Q: The target is a pentatricopeptide repeat-containing protein from Rotaria magnacalcarata, possibly just one domain of it: MPTKVLDLYDKMEIEPNAATLSILFSASAQIRNDRAKTIGKRLLGKMINYDQKNIAVFNSAIHMLMRFLDVKGAEDVFDLIKEKDIYSYGAMIKGYNDNGKYEKALNLYENMNVKPDAIIYELIFNSCAQLSNNRAKIIEQLRYFPREFQ

The starting binder is a nanobody of 124 residues: QVQLVESGGSLVQPGGSLRLSCAASGRTSGLKVMGWFRQAPGKEREFVAAIILRLDVTNYADSAKGRFTLSRDNTKNTVYLQMNSLKPDDTAVYYCAAAENVGGYRDVDGDYYWGQGTQVTVSS

Co-folded model of the target and the binder:
Amino acid sequence: MPTKVLDLYDKMEIEPNAATLSILFSASAQIRNDRAKTIGKRLLGKMINYDQKNIAVFNSAIHMLMRFLDVKGAEDVFDLIKEKDIYSYGAMIKGYNDNGKYEKALNLYENMNVKPDAIIYELIFNSCAQLSNNRAKIIEQLRYFPREFQ
Amino acid sequence: QVQLVESGGSLVQPGGSLRLSCAASGRTSGLKVMGWFRQAPGKEREFVAAIILRLDVTNYADSAKGRFTLSRDNTKNTVYLQMNSLKPDDTAVYYCAAAENVGGYRDVDGDYYWGQGTQVTVSS
């Protein structure tokens, strides 16, 4: 399925809409080979057509770049988002964890300007478990996690 | 405060080439996108090409694809538009534009810093 999506894009004469672009980023992330990375990174230029009303496009690009092990690229896309939502932070924190950047995940969590949900708390718990340092222990002890999460 | 200075506009024959440059100065650290618009006599200003600076990815209008190449100097706040296979229909004032936001850049009504323009004339 993902390979068919990329093949159809290569033959398209029409610009993708926001939903299609998000699907193309997801397909590229799933394939992860050199062709998918080339297509996916070229698709980043299409983000110029979108703004805060289409934040899912940017969040999908973050996910793709993190799957490509391109943490800097994902940070650059995140910085393009004027007002981040909970899914933007989730994509970054999960991506940091998947790329072994646990301190960056905690730094981002501490600077979030939206209220974390249960998914964010689960991701941060994993970051803390991987670090096992004084900072991580302090964060785990602050009872910031919901009671059902304990 | 961002200032944009274009250069490279000239008179050329059909099929010729030109390279435009746009240098940004001032408080450039907030810029996300730079690119080019053009305005032919009696027409509205239209999008030509843009680059998302940090990602180094480009987007082109259909009229520019295959003939124009947008690039930048990573050590300078300068973008270049290489224009090949020029046609009389390419005759226009070319304006450099820069934005602190990505979305809507192809829309001339966006919040841009503008250069003063450089004239490109392709005589038949």
């Amino acid at each position: 399925m993902p390979t068919k999506v990329l093949d159809l894009y290569d033959k398209m004469e029409i610009e993708p809409n926001a939903a299609t672009l998000s699907i193309l980023f997801s397909a590229s992330a799933q394939i992860r080979n050199d062709r998918a990375k080339t297509i996916g990174k070229r698709l980043l230029g299409k983000m110029i057509n979108y703004d805060q009303k289409n934040i899912a496009v940017f969040n999908s690009a973050i996910h793709m770049l993190m799957r490509f092990l391109d943490v800097k690229g994902a940070e650059d896309v995140f910085d393009l988002i004027k007002e981040k939502d909970i899914y933007s932070y989730g994509a970054m924190i999960k991506g940091y964890n998947d790329n072994g950047k646990y301190e960056k995940a905690l730094n981002l969590y501490e600077n979030m300007n939206v209220k974390p949900d249960a998914i964010i708390y689960e991701l941060i718990f994993n970051s803390c478990a991987q670090l096992s340092n004084n900072r991580a222990k302090i964060i785990e002890q602050l009872r910031y996690f919901p009671r059902e999460f304990q | 405060q961002v200032q944009l200075v274009e250069s490279g506009g000239s008179l050329v024959q059909p099929g010729g080439s030109l390279r435009l440059s746009c240098a940004a100065s001032g408080r450039t650290s907030g810029l996300k996108v730079m690119g080019w618009f053009r305005q032919a006599p009696g027409k509205e200003r239209e999008f030509v090409a843009a680059i998302i600076l940090r990602l180094d990815v480009t987007n082109y209008a259909d009229s520019a694809k295959g003939r124009f190449t947008l690039s930048r100097d990573n050590t300078k706040n300068t973008v270049y538009l290489q224009m090949n296979s020029l046609k009389p229909d390419d005759t226009a004032v070319y304006y450099c534009a820069a934005a602190e936001n990505v979305g809507g850049y192809r829309d001339v009504d966006g919040d841009y810093y503008w250069g003063q323009g450089t004239q490109v004339t392709v005589s038949s």

Where do they meet?

A: Mainly along the target's helical stretches around L44 to I48 and D76 to L80, and the loop at Y50. The binder brings K32 and V33 from CDR1, several residues between I52 and N59 from CDR2, and V102, G103 and Y105 from CDR3. Numbering is sequential along each chain and follows no antibody scheme. All structures and binding effects here come from computation, not measurement.

Q: I'm tempted to drop V57F from the panel. Would that mean missing a better binder?

A: No, drop it; predicted binding falls sharply. The binder's V57 rests against the target's L44 and G45, whereas the phenylalanine version has no reliable bound arrangement. Glycine lets a neighbor come very close to the helix, so there is probably too little room for a ring. The starting sequence remains the working design.

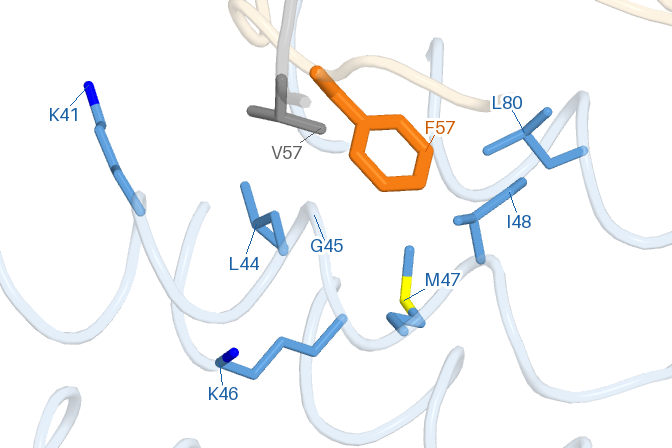
V57F near the target's L44 and G45, with the old side chain in gray, the new one in orange and target residues in blue. Each close-up shows one of several predicted models, with close polar atoms joined by dashes; some don't hold up in repeat predictions, and the text doesn't count them.

Q: Does N59H make this a better binder?

A: No, it's predicted to be about the same. Histidine touches the target's I48 just as asparagine does. The binder's V102 gains contact with the target's F58, without evident benefit, so N59 stays.

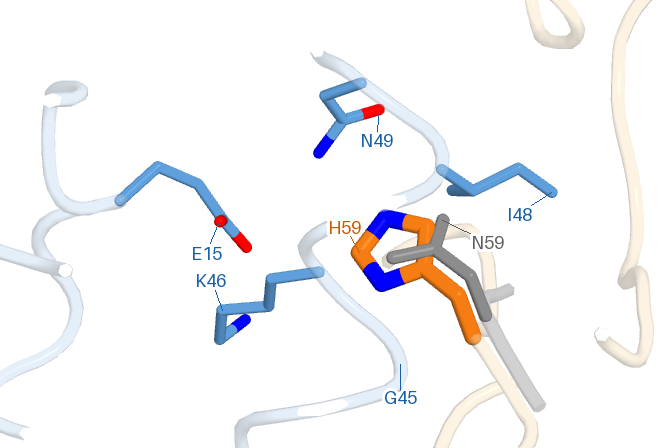
N59H with the target's G45, K46 and I48.

Q: Is the I52L version a better binder than the working design?

A: Yes, it's predicted to be the better binder. Isoleucine lies against the target's L80, while leucine turns to the target's I48, which the binder's F47 now also reaches. Moving the side chain's branch outward may suit this hydrophobic patch, enough to offset a lost salt bridge between the binder's R54 and the target's D76. I52L joins the working design.

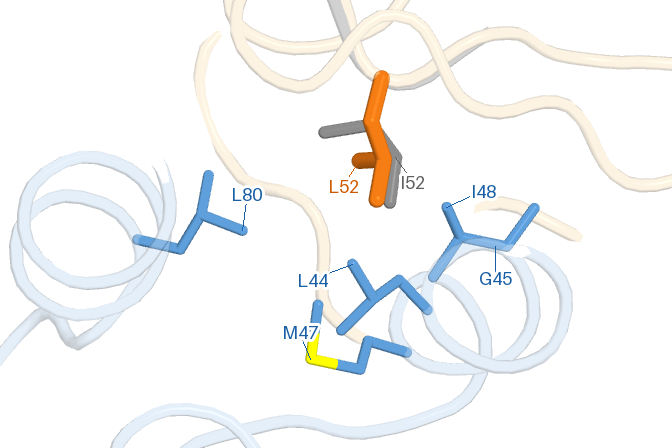
I52L among the target's M47, I48 and L80.

Q: Would dropping L55S mean missing a better binder?

A: No, drop it; it's expected to bind far worse. The binder's L55 covers the target's G73, D76 and V77, and with serine the complex cannot be modelled with confidence. A small polar group presumably leaves that helix face uncovered.

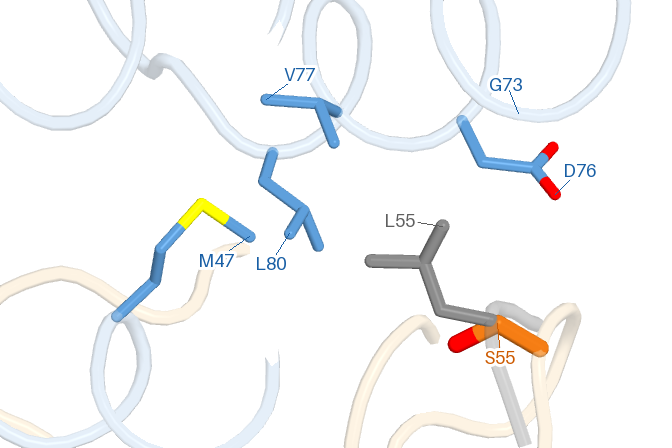
L55S facing the target's G73, D76 and V77.

Q: Does L55V make it a better binder?

A: No, a much worse one in the prediction, again without a dependable pose. Valine is hydrophobic but shorter than leucine. Taken with serine, this suggests the position needs leucine's reach and shape to meet the target's G73, D76 and V77. L55 stays.

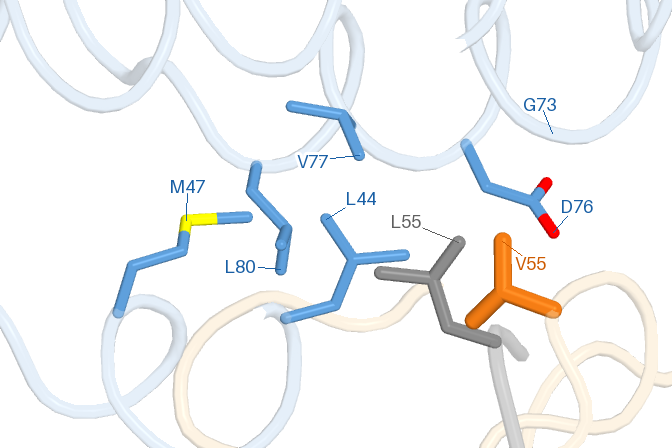
L55V beside the target's G73, D76 and V77.

Q: Is the G104F/Y112F version better than the working design?

A: Yes, its computed binding is better. Position 104 keeps its backbone hydrogen bond to the target's I48 and adds a ring against that residue. Position 112 makes no lasting target contact either way.

The surroundings shift too. The binder's A50 gains contact with the target's I48, while its F47 and N59 lose theirs and its Y105 loses a backbone bond there. The binder's L52 reaches the target's L80, and its R54 nears the target's like-charged K72. The new ring is a plausible cause, but neither change appears alone, so neither can take the credit. Both carry forward.

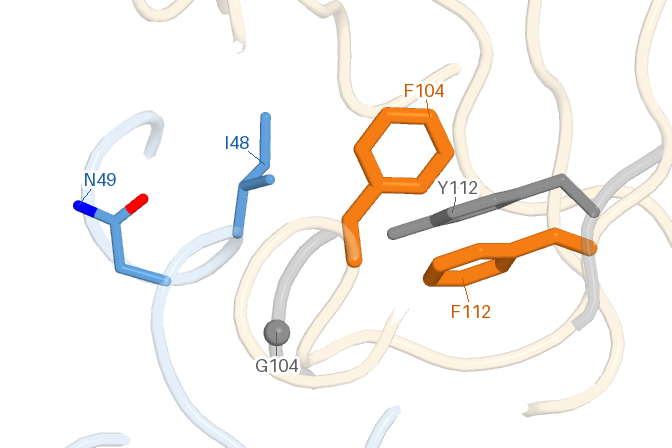
G104F/Y112F, shown with the target's I48 and N49.

Q: I'm tempted to drop R54D. Would I miss a better binder?

A: No, drop it; modelled binding declines. In the working design, the binder's R54 forms salt bridges with the target's D76 and D79, despite lying near its K72. Aspartate gives up those bridges and puts a negative charge beside D76, which probably repels it.

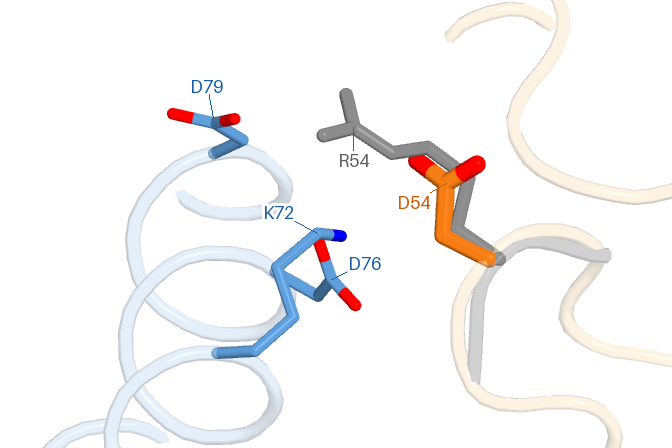
R54D with the target's K72, D76 and D79.

Q: Does R54Y improve the binder?

A: No, it's predicted to be worse. Tyrosine only grazes the target's D76 and forms no salt bridge. Since both a neutral and an acidic replacement lose ground, the likely requirement is a positive charge that reaches the target's aspartates. R54 stays.

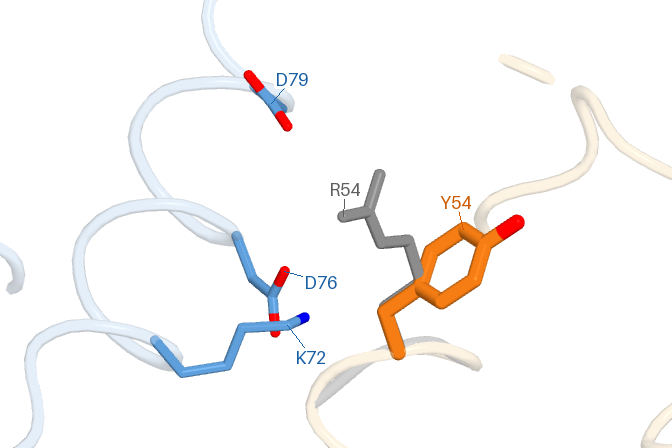
R54Y near the target's K72, D76 and D79.

Q: Is the T58P version better than the working design?

A: Yes, it's expected to bind better. Threonine brushes the target's R42 and G45, proline brushes only G45, and the binder's N59 loses a hydrogen bond to the target's K46. Those contacts don't explain the gain. Proline restricts the backbone and might steady CDR2, but that is conjecture. T58P enters the working design.

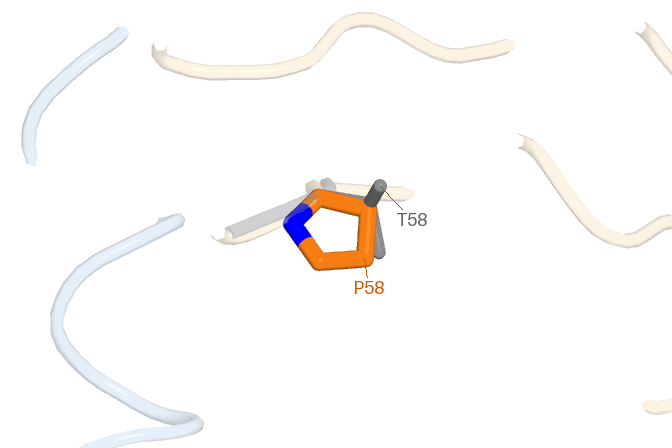
T58P, with no target residue close enough to be drawn.

Q: If I drop V57D, do I miss a better binder?

A: No, drop it; predicted binding is far poorer. The binder's V57 now nestles against the target's R42, L44 and G45, and aspartate yields no convincing complex. Although an arginine is nearby, burying a charge against the helix is probably costly. With the phenylalanine result, this points to a compact, nonpolar residue here.

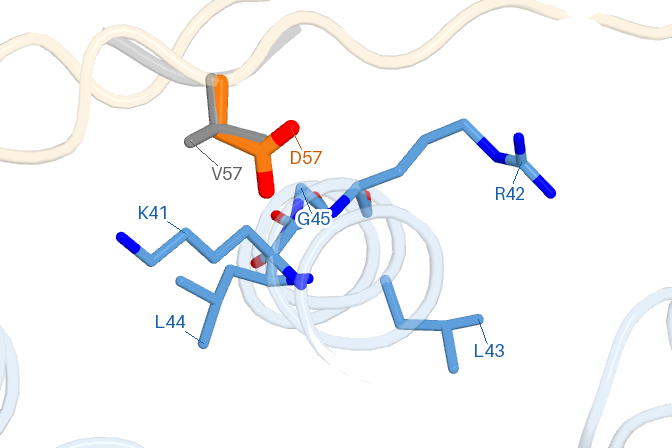
V57D laid onto the earlier design's pose, beside the target's R42, L44 and G45.

Q: Does K32R make this a better binder?

A: No, the prediction is essentially unchanged. Both side chains lean on the target's L80, and arginine adds a salt bridge to its D79. An exposed ion pair may gain little over contact with water, and the binder's R54 already engages D79. The working design keeps K32.

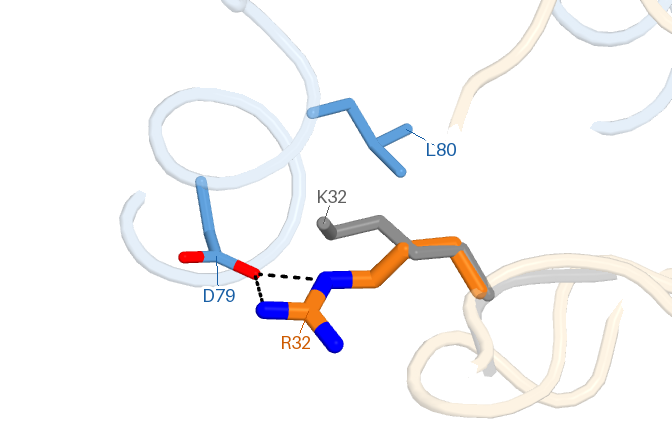
K32R with the target's D79 and L80.

Q: Is the P58I/F104L version better than the working design?

A: No, it's modelled as a poorer binder. Isoleucine at 58 skims the target's G45, much as proline does. The binder's F104 by now lies against the target's N49, and leucine trades that for a faint touch on its I48. Losing the proline, the ring or both could be responsible; this step can't separate them. Neither change is kept.

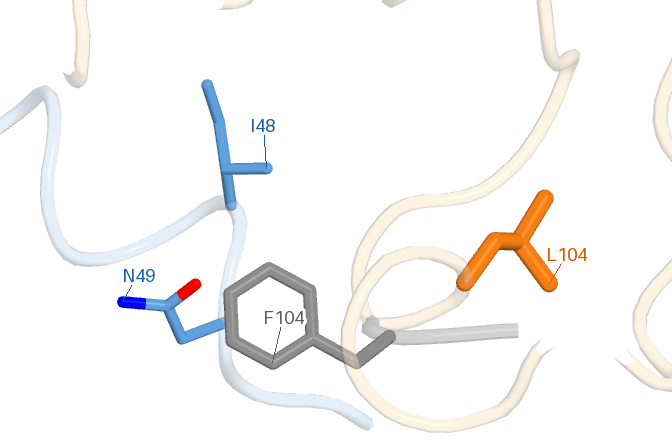
The F104L change with the target's I48 and N49.

Q: I'm tempted to drop F104H. Would that cost me a better binder?

A: No, it's computed to bind about the same. Histidine exchanges phenylalanine's contact with the target's N49 for a hydrogen bond to its D51, while the binder's F47, N59 and R106 gain contact with the target's I48. This edge of the site seems to accept a polar ring as readily as a nonpolar one. F104 stays.

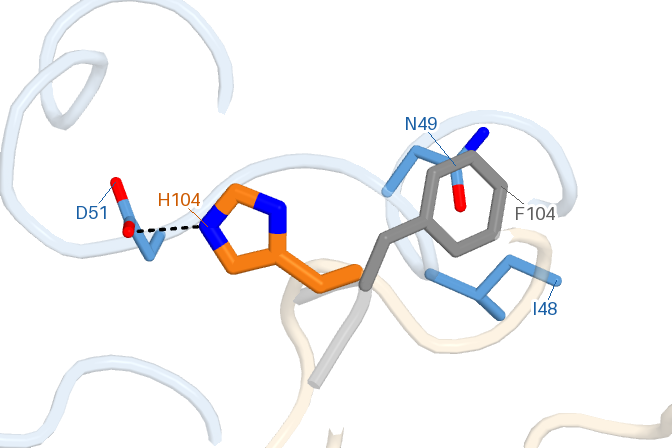
F104H near the target's I48, N49 and D51.

Q: Does G103D make it a better binder?

A: No, a far worse one by prediction. The binder's G103 makes backbone hydrogen bonds with the target's I48 and Y50. Aspartate loses them and sits against the target's D51, itself acidic. The binder's F104 also meets D51, and its R106 gains a hydrogen bond to the target's N49, but these apparently cannot replace the backbone pairing.

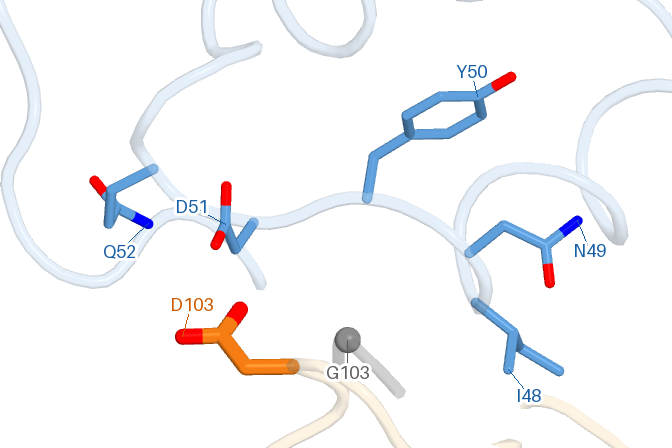
G103D beside the target's I48, Y50 and D51.

Q: Is the V102P version better than the working design?

A: No, it's expected to be poorer. The binder's V102 fits among the target's I48, F58 and L80. Proline keeps F58 and L80 but loses I48. Its ring probably fills this hydrophobic hollow less well, and may constrain the loop next to the binder's G103. V102 stays.

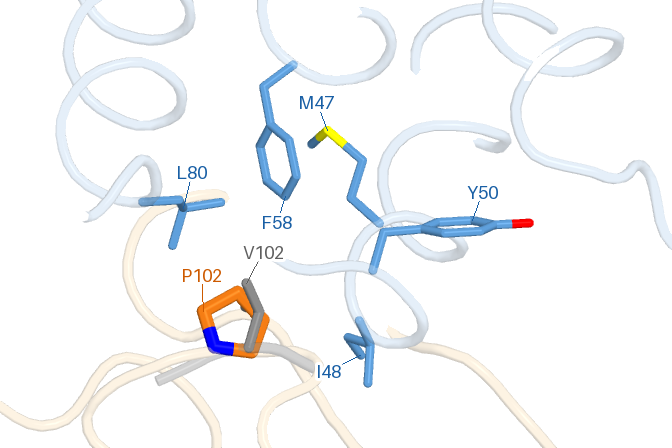
V102P among the target's I48, F58 and L80.

Q: Would dropping G103F mean missing a better binder?

A: No, drop it; predicted binding declines steeply. Phenylalanine touches the target's I48, and the binder's N59 regains its hydrogen bond to the target's K46, but the backbone bonds to the target's I48 and Y50 disappear. Acidic and aromatic side chains both break that pairing, suggesting it depends on glycine's small size or backbone freedom. G103 stays.

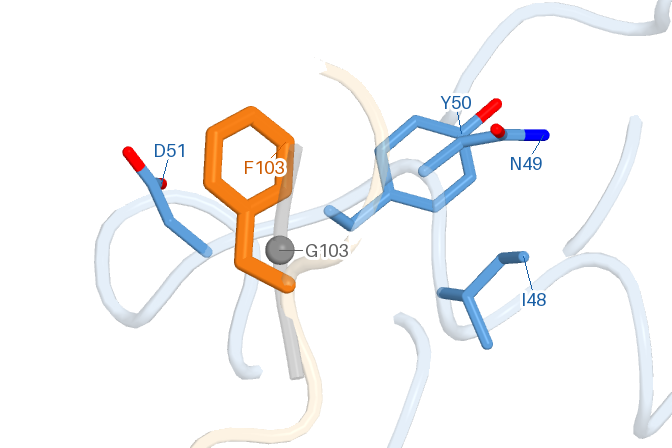
G103F with the target's I48, N49 and Y50.

Q: Does V33L/L52F make this a better binder?

A: No, a worse one in the model. Leucine at 33 turns a glancing contact with the target's I48 into a fuller one. Phenylalanine at 52 keeps the target's I48 and L80 and adds its G45 and M47. The binder's F47 and N59 also meet I48, and its N101 reaches the target's K82.

However, the binder's G103 loses its backbone bond to the target's I48. The added bulk may push CDR3 out of position, though neither change can be blamed individually. The working design keeps V33 and L52.

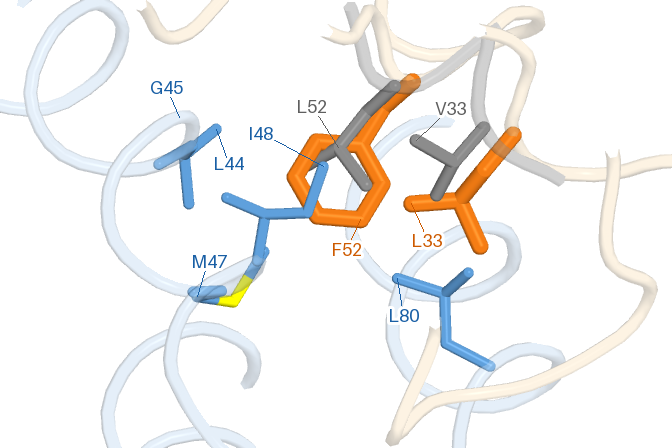
V33L/L52F with the target's G45, M47, I48 and L80.

Q: Which design comes out best overall?

A: The one carrying I52L/T58P/G104F/Y112F. It is predicted to bind far better than the start, with a confidently modelled interface. Its sequence is: QVQLVESGGSLVQPGGSLRLSCAASGRTSGLKVMGWFRQAPGKEREFVAAILLRLDVPNYADSAKGRFTLSRDNTKNTVYLQMNSLKPDDTAVYYCAAAENVGFYRDVDGDFYWGQGTQVTVSS

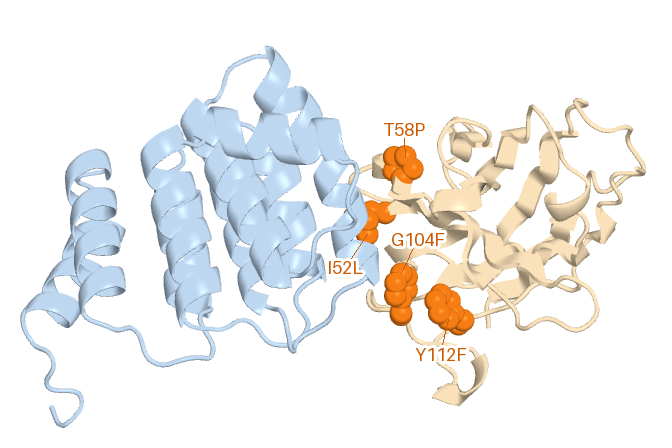
The whole final complex, with the target in pale blue, the binder in pale orange and side chains that differ from the start as orange spheres.

Q: What does this target want from a binder?

A: The predictions favor closely fitted aliphatic side chains over its hydrophobic surface. That means binder L52 and V102 against the target's I48 and L80, binder L55 reaching the target's G73, D76 and V77, and compact binder V57 against the target's L44 and G45. They also favor arginine at binder 54 for the target's D76 and D79, and glycine at binder 103 for backbone pairing with the target's I48 and Y50.

Proline is favored at binder 58, for reasons the contacts leave open. There is more latitude at binder 32, which accepts lysine or arginine, at 59, which accepts asparagine or histidine, and at 104, which accepts phenylalanine or histidine.

On the binder, the predictions argue against shortening L55, adding a large ring or a negative charge at 57, removing the positive charge at 54, placing proline at 102, giving 103 a side chain, or enlarging 33 and 52 together. Extra contacts bring no predicted gain in any variant that disturbs the backbone pairing at 103.